The starting design is a 123-residue nanobody that sits with all three CDR loops against its target, a mannosyl-glycoprotein endo-beta-N-acetylglucosamidase-like domain-containing protein.

Target sequence: MNQRVYNILMLLLIGGLYGLYYIDYQEGHKEPEKVDVLRLEQPEFLLSEAPDDYLMEALEYYNIKHKNIVYAQAILETGHFQSKVCKEYNNLFGLYSSYKGDYYKFDHWSESVVAYLNYIQYRYKPPDDYYQFLINIGYAEDPQYVEKLKNIVKRYG

Starting nanobody: EVQLVESGGGLVKPGGSLRLSCAASGRPVSTLDMAWFRQAPGKEREFVSAIFVLGDTKYADSVKGRFTISRDNAKNSLYLQMNSLRAEDTAVYYCAAEEVRPDHNAREDFDYWGQGTLVTVSS

The two are predicted to dock like this:
């Protein structure tokens, strides 16, 4: 065997062994399968990567007040779940940090529902009018925002 | 109705440490994006550090590795741990907070500001 051919074959073998080692290394460092979630039943919406058919279930589960209006907000903010922010940030409400210069990013879209509850609806006092609430906190500064929400609520509610 | 009150400023030698506190009232600190700013005499106010509602943090390049921002929800307070202090860290330090908003209401300024606490780093 020519010495050059031997050297080339040895380099290929070494590269192949490193490749196999790297693959095996990655397999050995992958996260374990599924964390043991106690015997609690998981709501089906937690298993879906898309909010489309499950958002109202999530709103009910988290006891969101004025679910139809909040659903309409998600539709409006995401262009019916088609926006980049919805798909890449899992952010149904366009929640944004001005100073960070970016949207809040969630691991699952339902976490943006929890964020809405904790950071937006936290200030709502039943039985106040919810549209007026959104105006009062500055969420609905565009005078057409509330009209758009009412139209969406009428369509889906 | 949100009020922010800073404390912990003082005189410290170069290389020393201080911990600033910002006591918040009117809102839980867990519901606000919060930040520290500073203003040296004759200079414009500048960003120091922020902690966002989801827990991620941001630091100005001049303080990375030396300053640590944190909050304690039980005490409703924001903290800035300042280590390895330098003369250029001398400034009035301000606590600031901002409401979480949708992108169509985004603003470039913070909603609430404290009165400031003076940090002097001098030999």
């Amino acid at each position: 065997m020519n010495q050059r051919v031997y050297n080339i074959l040895m380099l290929l073998l070494i590269g192949g062994l490193y490749g196999l080692y790297y693959i095996d290394y990655q397999e050995g460092h992958k996260e374990p399968e599924k964390v043991d979630v106690l015997r609690l039943e998981q709501p089906e919406f937690l298993l879906s990567e898309a909010p489309d058919d499950y958002l109202m279930e999530a709103l009910e589960y988290y006891n969101i007040k004025h679910k139809n209006i909040v659903y309409a907000q998600a539709i409006l903010e995401t262009g019916h779940f088609q926006s980049k922010v919805c798909k890449e940030y899992n952010n149904l409400f366009g929640l944004y940090s001005s100073y960070k210069g970016d949207y809040y990013k969630f691991d699952h879209w339902s976490e943006s529902v929890v964020a809405y509850l904790n950071y937006i609806q936290y200030r709502y006092k039943p039985p106040d009018d919810y549209y007026q609430f959104l105006i009062n906190i500055g969420y609905a500064e565009d005078p057409q925002y509330v009209e758009k929400l009412k139209n969406i609520v009428k369509r889906y509610g | 109705e949100v009020q922010l009150v800073e404390s912990g400023g003082g005189l410290v030698k170069p290389g020393g440490s201080l911990r600033l506190s910002c006591a918040a009232s009117g809102r839980p600190v867990s519901t606000l994006d919060m930040a520290w700013f500073r203003q040296a005499p004759g200079k414009e106010r500048e960003f120091v550090s922020a902690i966002f509602v989801l827990g991620d943090t941001k630091y100005a390049d001049s303080v990375k590795g030396r300053f640590t921002i944190s909050r304690d929800n039980a005490k409703n307070s924001l903290y800035l741990q300042m280590n390895s202090l330098r003369a250029e860290d001398t400034a009035v330090y301000y606590c600031a907070a901002e409401e979480v908003r949708p992108d169509h209401n985004a603003r470039e300024d913070f909603d609430y500001w404290g009165q400031g606490t003076l940090v002097t780093v001098s030999s």

Numbering is sequential along each chain, not by an antibody scheme. The binder's CDR3 hydrogen-bonds to the target's backbone at Gly94 and Tyr96, then reaches the target loop around Tyr139. CDR2 covers target Lys100, Tyr104 and Phe106, CDR1 rests on target Tyr122, and framework phenylalanines meet target Tyr99.

All structures and binding changes here are computed, not measured. Each mutant is made from the template, the best binder so far, and compared with it.

## Mutant 1

With threonine 31 to valine and asparagine 105 to serine, the predicted grip is tighter. Thr31 only grazes the target, whereas nonpolar Val31 packs against target Tyr119 and Tyr122. Ser105 gives up a hydrogen bond to target Glu141 but bonds to the backbone of both Gly138 and Tyr139. Either mutation could be responsible, and both enter the template.

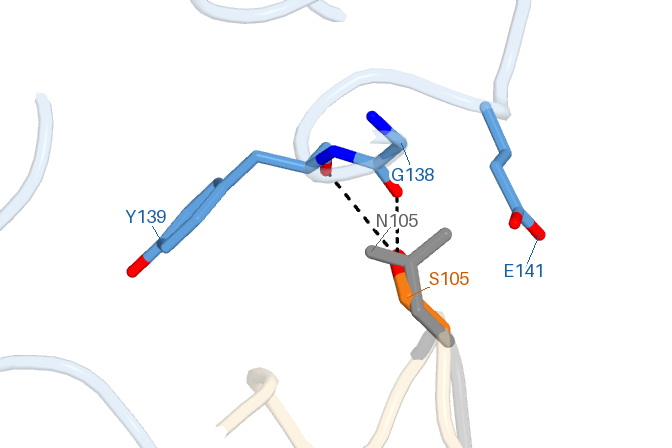
Asparagine 105 (gray) to serine (orange), with target Gly138, Tyr139 and Glu141 (blue). Dashes in these pictures mark polar contacts in a single prediction; a bond that most other predictions lack is treated as absent in the text.

## Mutant 2

Phenylalanine 52 to asparagine and serine 105 to asparagine leave the modelled binder about as sticky as before. Asn52 trades packing against target Tyr99 and Lys100 for contact with Tyr104 and a hydrogen bond to Ser97. Asn105 swaps the bonds to target backbone for one to Glu141. The exchanges may cancel, and the template stays.

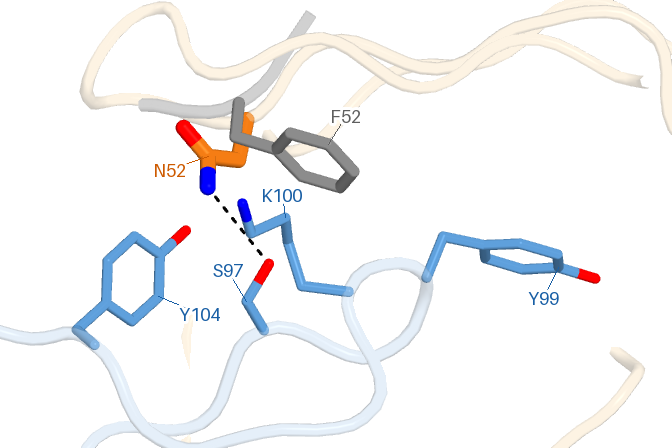
Phenylalanine 52 to asparagine, with target Ser97, Tyr99, Lys100 and Tyr104.

## Mutant 3

The outcome of aspartate 103 to glycine and arginine 107 to histidine is no real change in predicted binding. Gly103 loses contact with target Tyr96 and Tyr103 but removes a negative charge near Glu77, perhaps an even trade. His107 adds a hydrogen bond to target Glu141. Neither is kept.

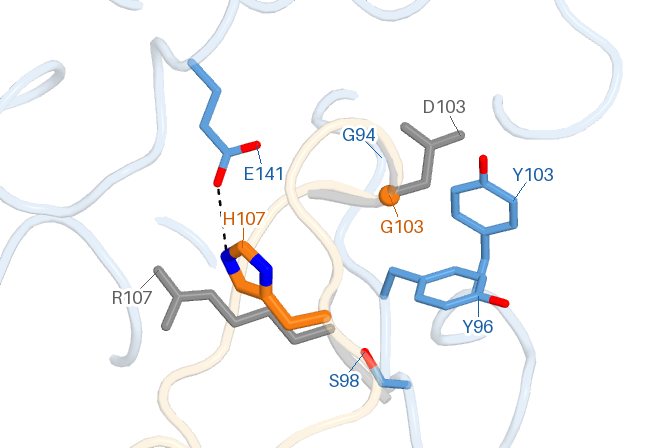
Aspartate 103 to glycine and arginine 107 to histidine, with target Tyr96, Tyr103 and Glu141.

## Mutant 4

The computed affinity with serine 105 to histidine and alanine 106 to histidine trails far behind the template's. The hydrogen bonds to target Gly138 and Tyr139 vanish, as does Ala106's packing against target Tyr96. Binder His104 also loses target Glu77 and Tyr145, suggesting that the added bulk displaces this stretch.

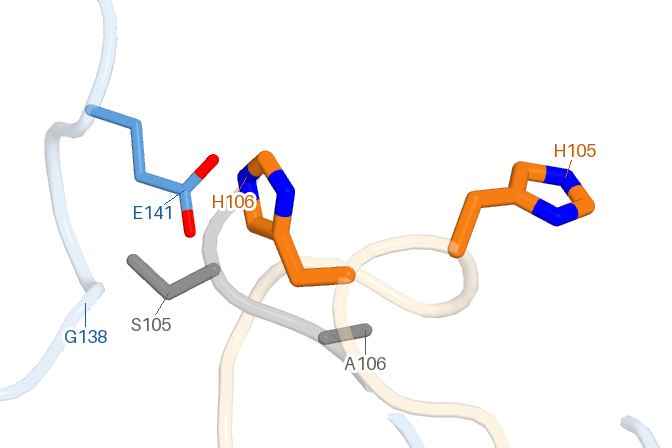
Serine 105 and alanine 106 to histidines, with target Gly138 and Glu141 and the old binder laid onto the new pose.

## Mutant 5

With valine 53 to phenylalanine, the predicted grip is far looser. Val53 nestles against target Tyr104 and Tyr119, where a phenyl ring probably lacks room. The mutant cannot be placed reliably, so its contacts are unknown.

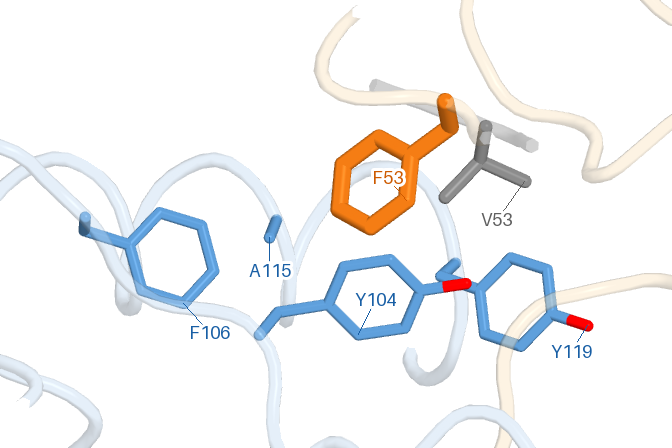
Valine 53 to phenylalanine, with target Tyr104, Phe106, Ala115 and Tyr119.

## Mutant 6

Proline 28 to glutamate and serine 105 to aspartate render the modelled binder less sticky. Position 28 has no lasting contact either way. Asp105 touches target Gly138 but loses serine's hydrogen bonds, and its charge may sit poorly near target Glu141.

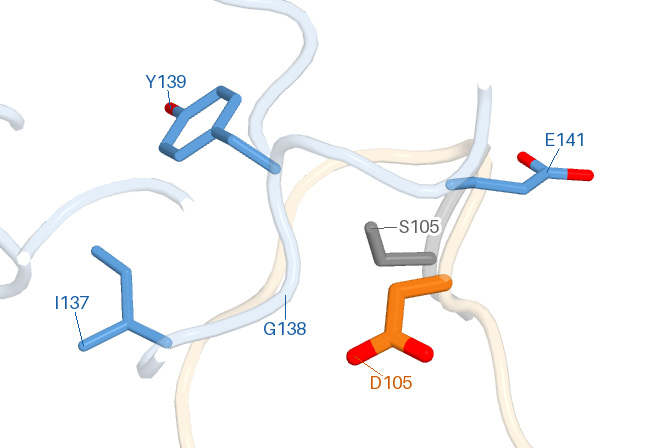
Serine 105 to aspartate, with target Gly138, Tyr139 and Glu141.

## Mutant 7

Methionine 34 to valine, phenylalanine 52 to aspartate and aspartate 103 to arginine bring a gain in predicted binding. Asp52 forms a salt bridge with target Lys100 while packing against Tyr99 and Tyr104. Arg103 keeps the backbone bond to target Gly94 and the packing against Tyr96 and Tyr103, without a like charge near Glu77. Position 34 stays off the interface. Better charge matching is a plausible reason, and all three mutations join the template.

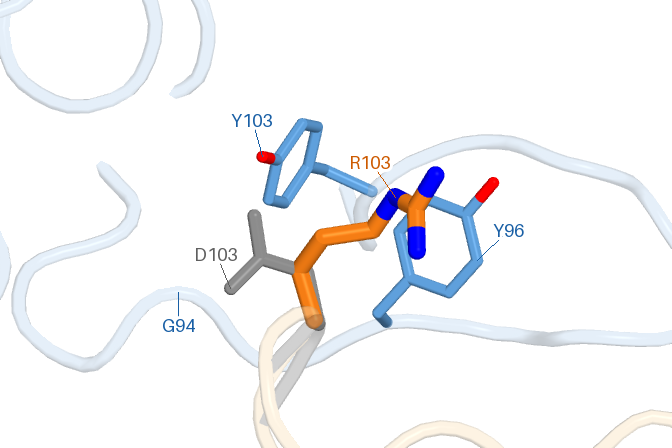
Aspartate 103 to arginine, with target Gly94, Tyr96 and Tyr103.

## Mutant 8

With valine 31 to threonine and alanine 50 to serine, the expected affinity falls below the template's. Thr31 gains a hydrogen bond to target Tyr122 but loses Tyr119, and Ser50 loses alanine's contact with target Tyr99. These aromatic surfaces seem to prefer nonpolar partners, though the two effects cannot be separated.

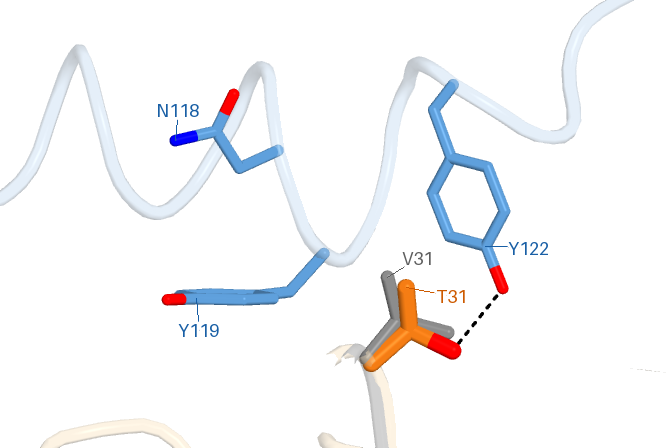
Valine 31 to threonine, with target Asn118, Tyr119 and Tyr122.

## Mutant 9

After valine 34 to methionine, lysine 58 to aspartate and arginine 103 to proline, the computed grip is looser. Position 34 remains out of contact, and Asp58 loses lysine's hold on target Tyr99 and Lys100. Pro103, having no amide hydrogen, loses the backbone bond to target Gly94. Neighbouring His104 lets go of target Glu77, Tyr139 and Tyr145.

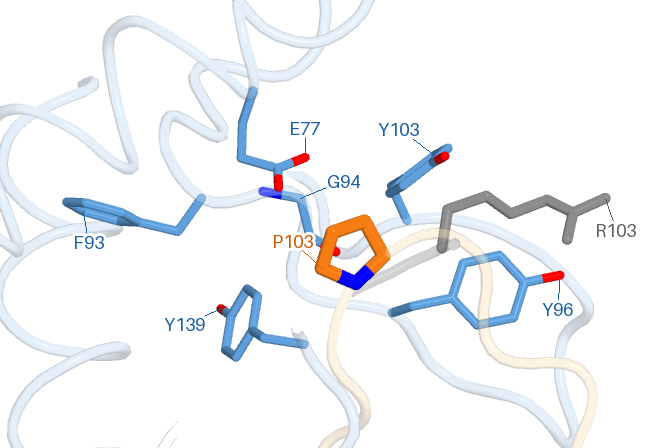
Arginine 103 to proline, with target Glu77, Gly94, Tyr96, Tyr103 and Tyr139.

## Mutant 10

Glutamate 98 to alanine and histidine 104 to tyrosine are predicted to make the binder far less sticky. Binder Glu98 only brushes target Ser98, so position 104 is the likelier cause. Histidine there hydrogen-bonds to target Glu77 and packs against Tyr139 and Tyr145, while the larger tyrosine meets only target Glu141.

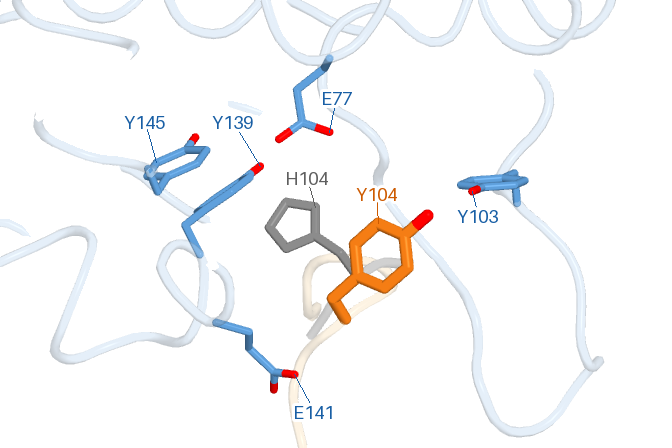
Histidine 104 to tyrosine, with target Glu77, Tyr139, Glu141 and Tyr145.

## Mutant 11

The outcome of aspartate 52 to tyrosine, arginine 101 to alanine and arginine 103 to phenylalanine is a large loss of predicted binding. Tyrosine cannot replace the salt bridge to target Lys100, but with no trustworthy arrangement of the complex, contacts cannot assign the blame.

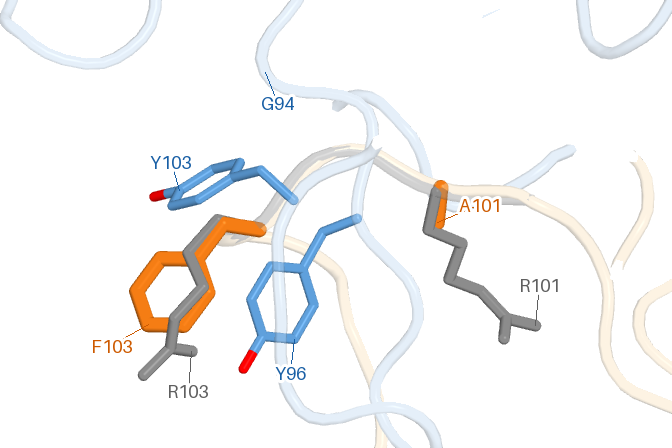
Arginine 103 to phenylalanine and arginine 101 to alanine, with target Gly94, Tyr96 and Tyr103.

## Mutant 12

The modelled affinity with arginine 107 to glycine trails the template's. Arg107 makes a salt bridge with target Glu141 and a backbone hydrogen bond to target Ser98. Glycine keeps neither, and may also leave the loop more flexible.

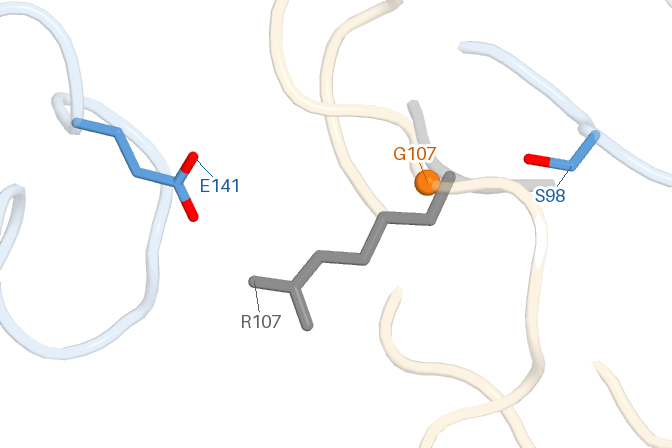
Arginine 107 to glycine, with target Ser98 and Glu141.

## Mutant 13

With aspartate 52 to isoleucine, the predicted grip is much looser. Ile52 still touches target Tyr104 but loses Tyr99 and the Lys100 salt bridge. Since uncharged phenylalanine and asparagine are tolerated in earlier designs, isoleucine's branched shape may matter alongside the missing charge.

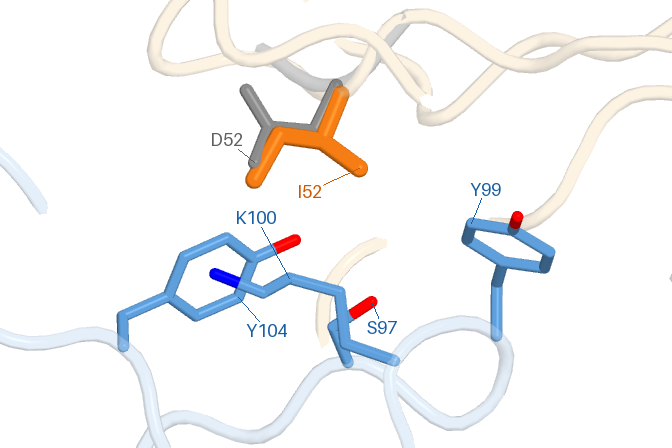
Aspartate 52 to isoleucine, with target Tyr99, Lys100 and Tyr104 and the old binder laid onto the new pose.

## Mutant 14

Aspartate 33 to proline and leucine 54 to lysine leave the modelled binder less sticky. Pro33 loses aspartate's hydrogen bond to target Tyr104 and only skims Tyr99. Lys54 keeps target Tyr104 but loses Phe106, a ring that probably suits nonpolar leucine better.

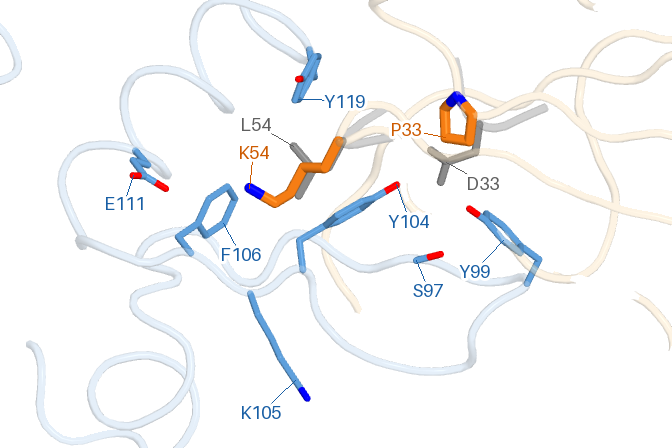
Leucine 54 to lysine and aspartate 33 to proline, with target Tyr99, Tyr104 and Phe106.

## Mutant 15

Valine 53 to phenylalanine and arginine 103 to proline produce a large loss of computed binding. The complex is too uncertain to interpret. Phe53 alone has the same effect in mutant 5, so it may be sufficient here.

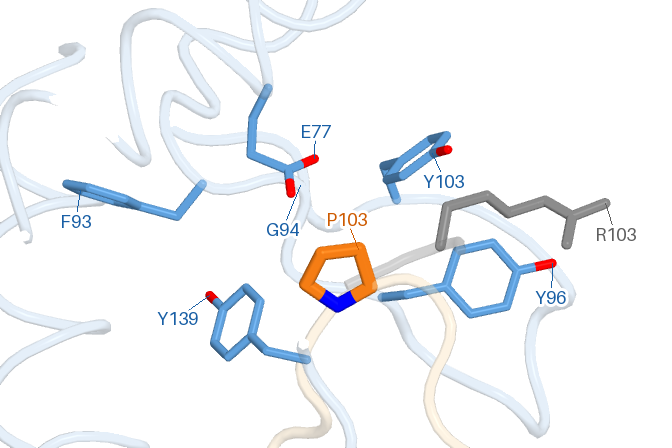
Arginine 103 to proline, with target Glu77, Gly94, Tyr96, Tyr103 and Tyr139.

## Mutant 16

The predicted affinity conferred by leucine 32 to phenylalanine exceeds the template's. Neither side chain makes lasting contact with the target, so direct contacts do not explain the gain. Adjacent Asp33 gains a hydrogen bond to target Ser97, hinting that the ring helps position CDR1. Phe32 joins the template.

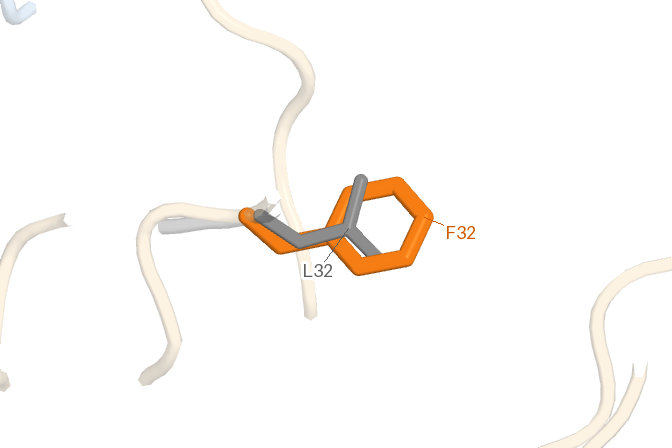
Leucine 32 to phenylalanine, with no target residue near enough to draw.

## Mutant 17

With aspartate 33 to tyrosine and arginine 101 to asparagine, the expected grip is far looser. Tyr33 still packs against target Tyr99 but forfeits the hydrogen bonds to Ser97 and Tyr104. Asn101 keeps the backbone bond to target Tyr96 and adds a hydrogen bond to Arg123, making position 33 the likelier cause.

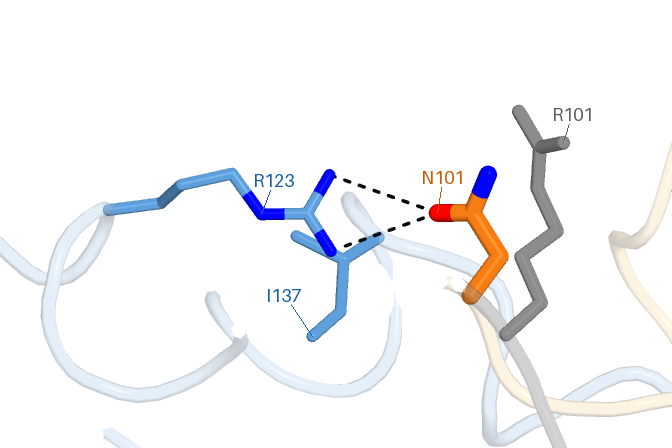
Arginine 101 to asparagine, with target Arg123 and Ile137.

## What the target wants

The best design is mutant 16, predicted to bind far better than the start. It carries the new residues Val31, Phe32, Val34, Asp52, Arg103 and Ser105, and its interface is modelled with confidence.

Final nanobody: EVQLVESGGGLVKPGGSLRLSCAASGRPVSVFDVAWFRQAPGKEREFVSAIDVLGDTKYADSVKGRFTISRDNAKNSLYLQMNSLRAEDTAVYYCAAEEVRPRHSAREDFDYWGQGTLVTVSS

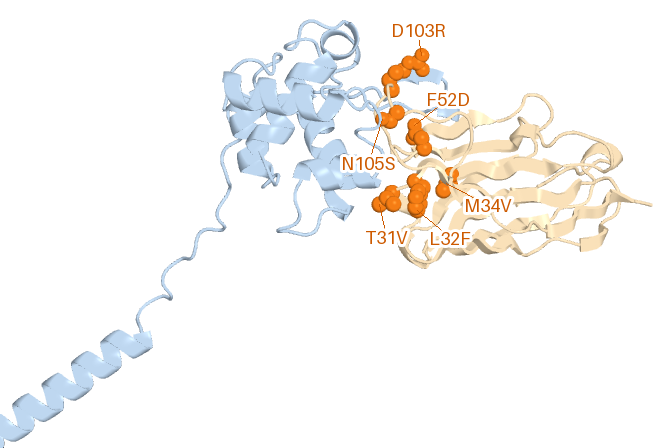
The final complex, with the target pale blue, the binder pale orange and the changed side chains as orange spheres.

The predictions favor a CDR3 whose backbone at 101 and 103 pairs with target Tyr96 and Gly94. Arginine suits 103, though its benefit is never isolated. The loop then wants histidine at 104 for target Glu77, Tyr139 and Tyr145, a small neutral hydrogen-bonding residue at 105, a small residue at 106, and a side chain at 107 that reaches target Glu141.

Elsewhere, they favor modest nonpolar side chains at binder positions 31, 50, 53 and 54 against the target's aromatic rings. Aspartate fits at 52 opposite target Lys100, and at 33 beside target Ser97 and Tyr104, while binder Phe32 apparently helps indirectly.

The clearest things to avoid in the binder, each tested alone, are phenylalanine at 53, isoleucine at 52 and glycine at 107. Combined mutations also argue against proline at 33 or 103, aspartate at 58 or 105, and added bulk at 33 or along 104 to 106.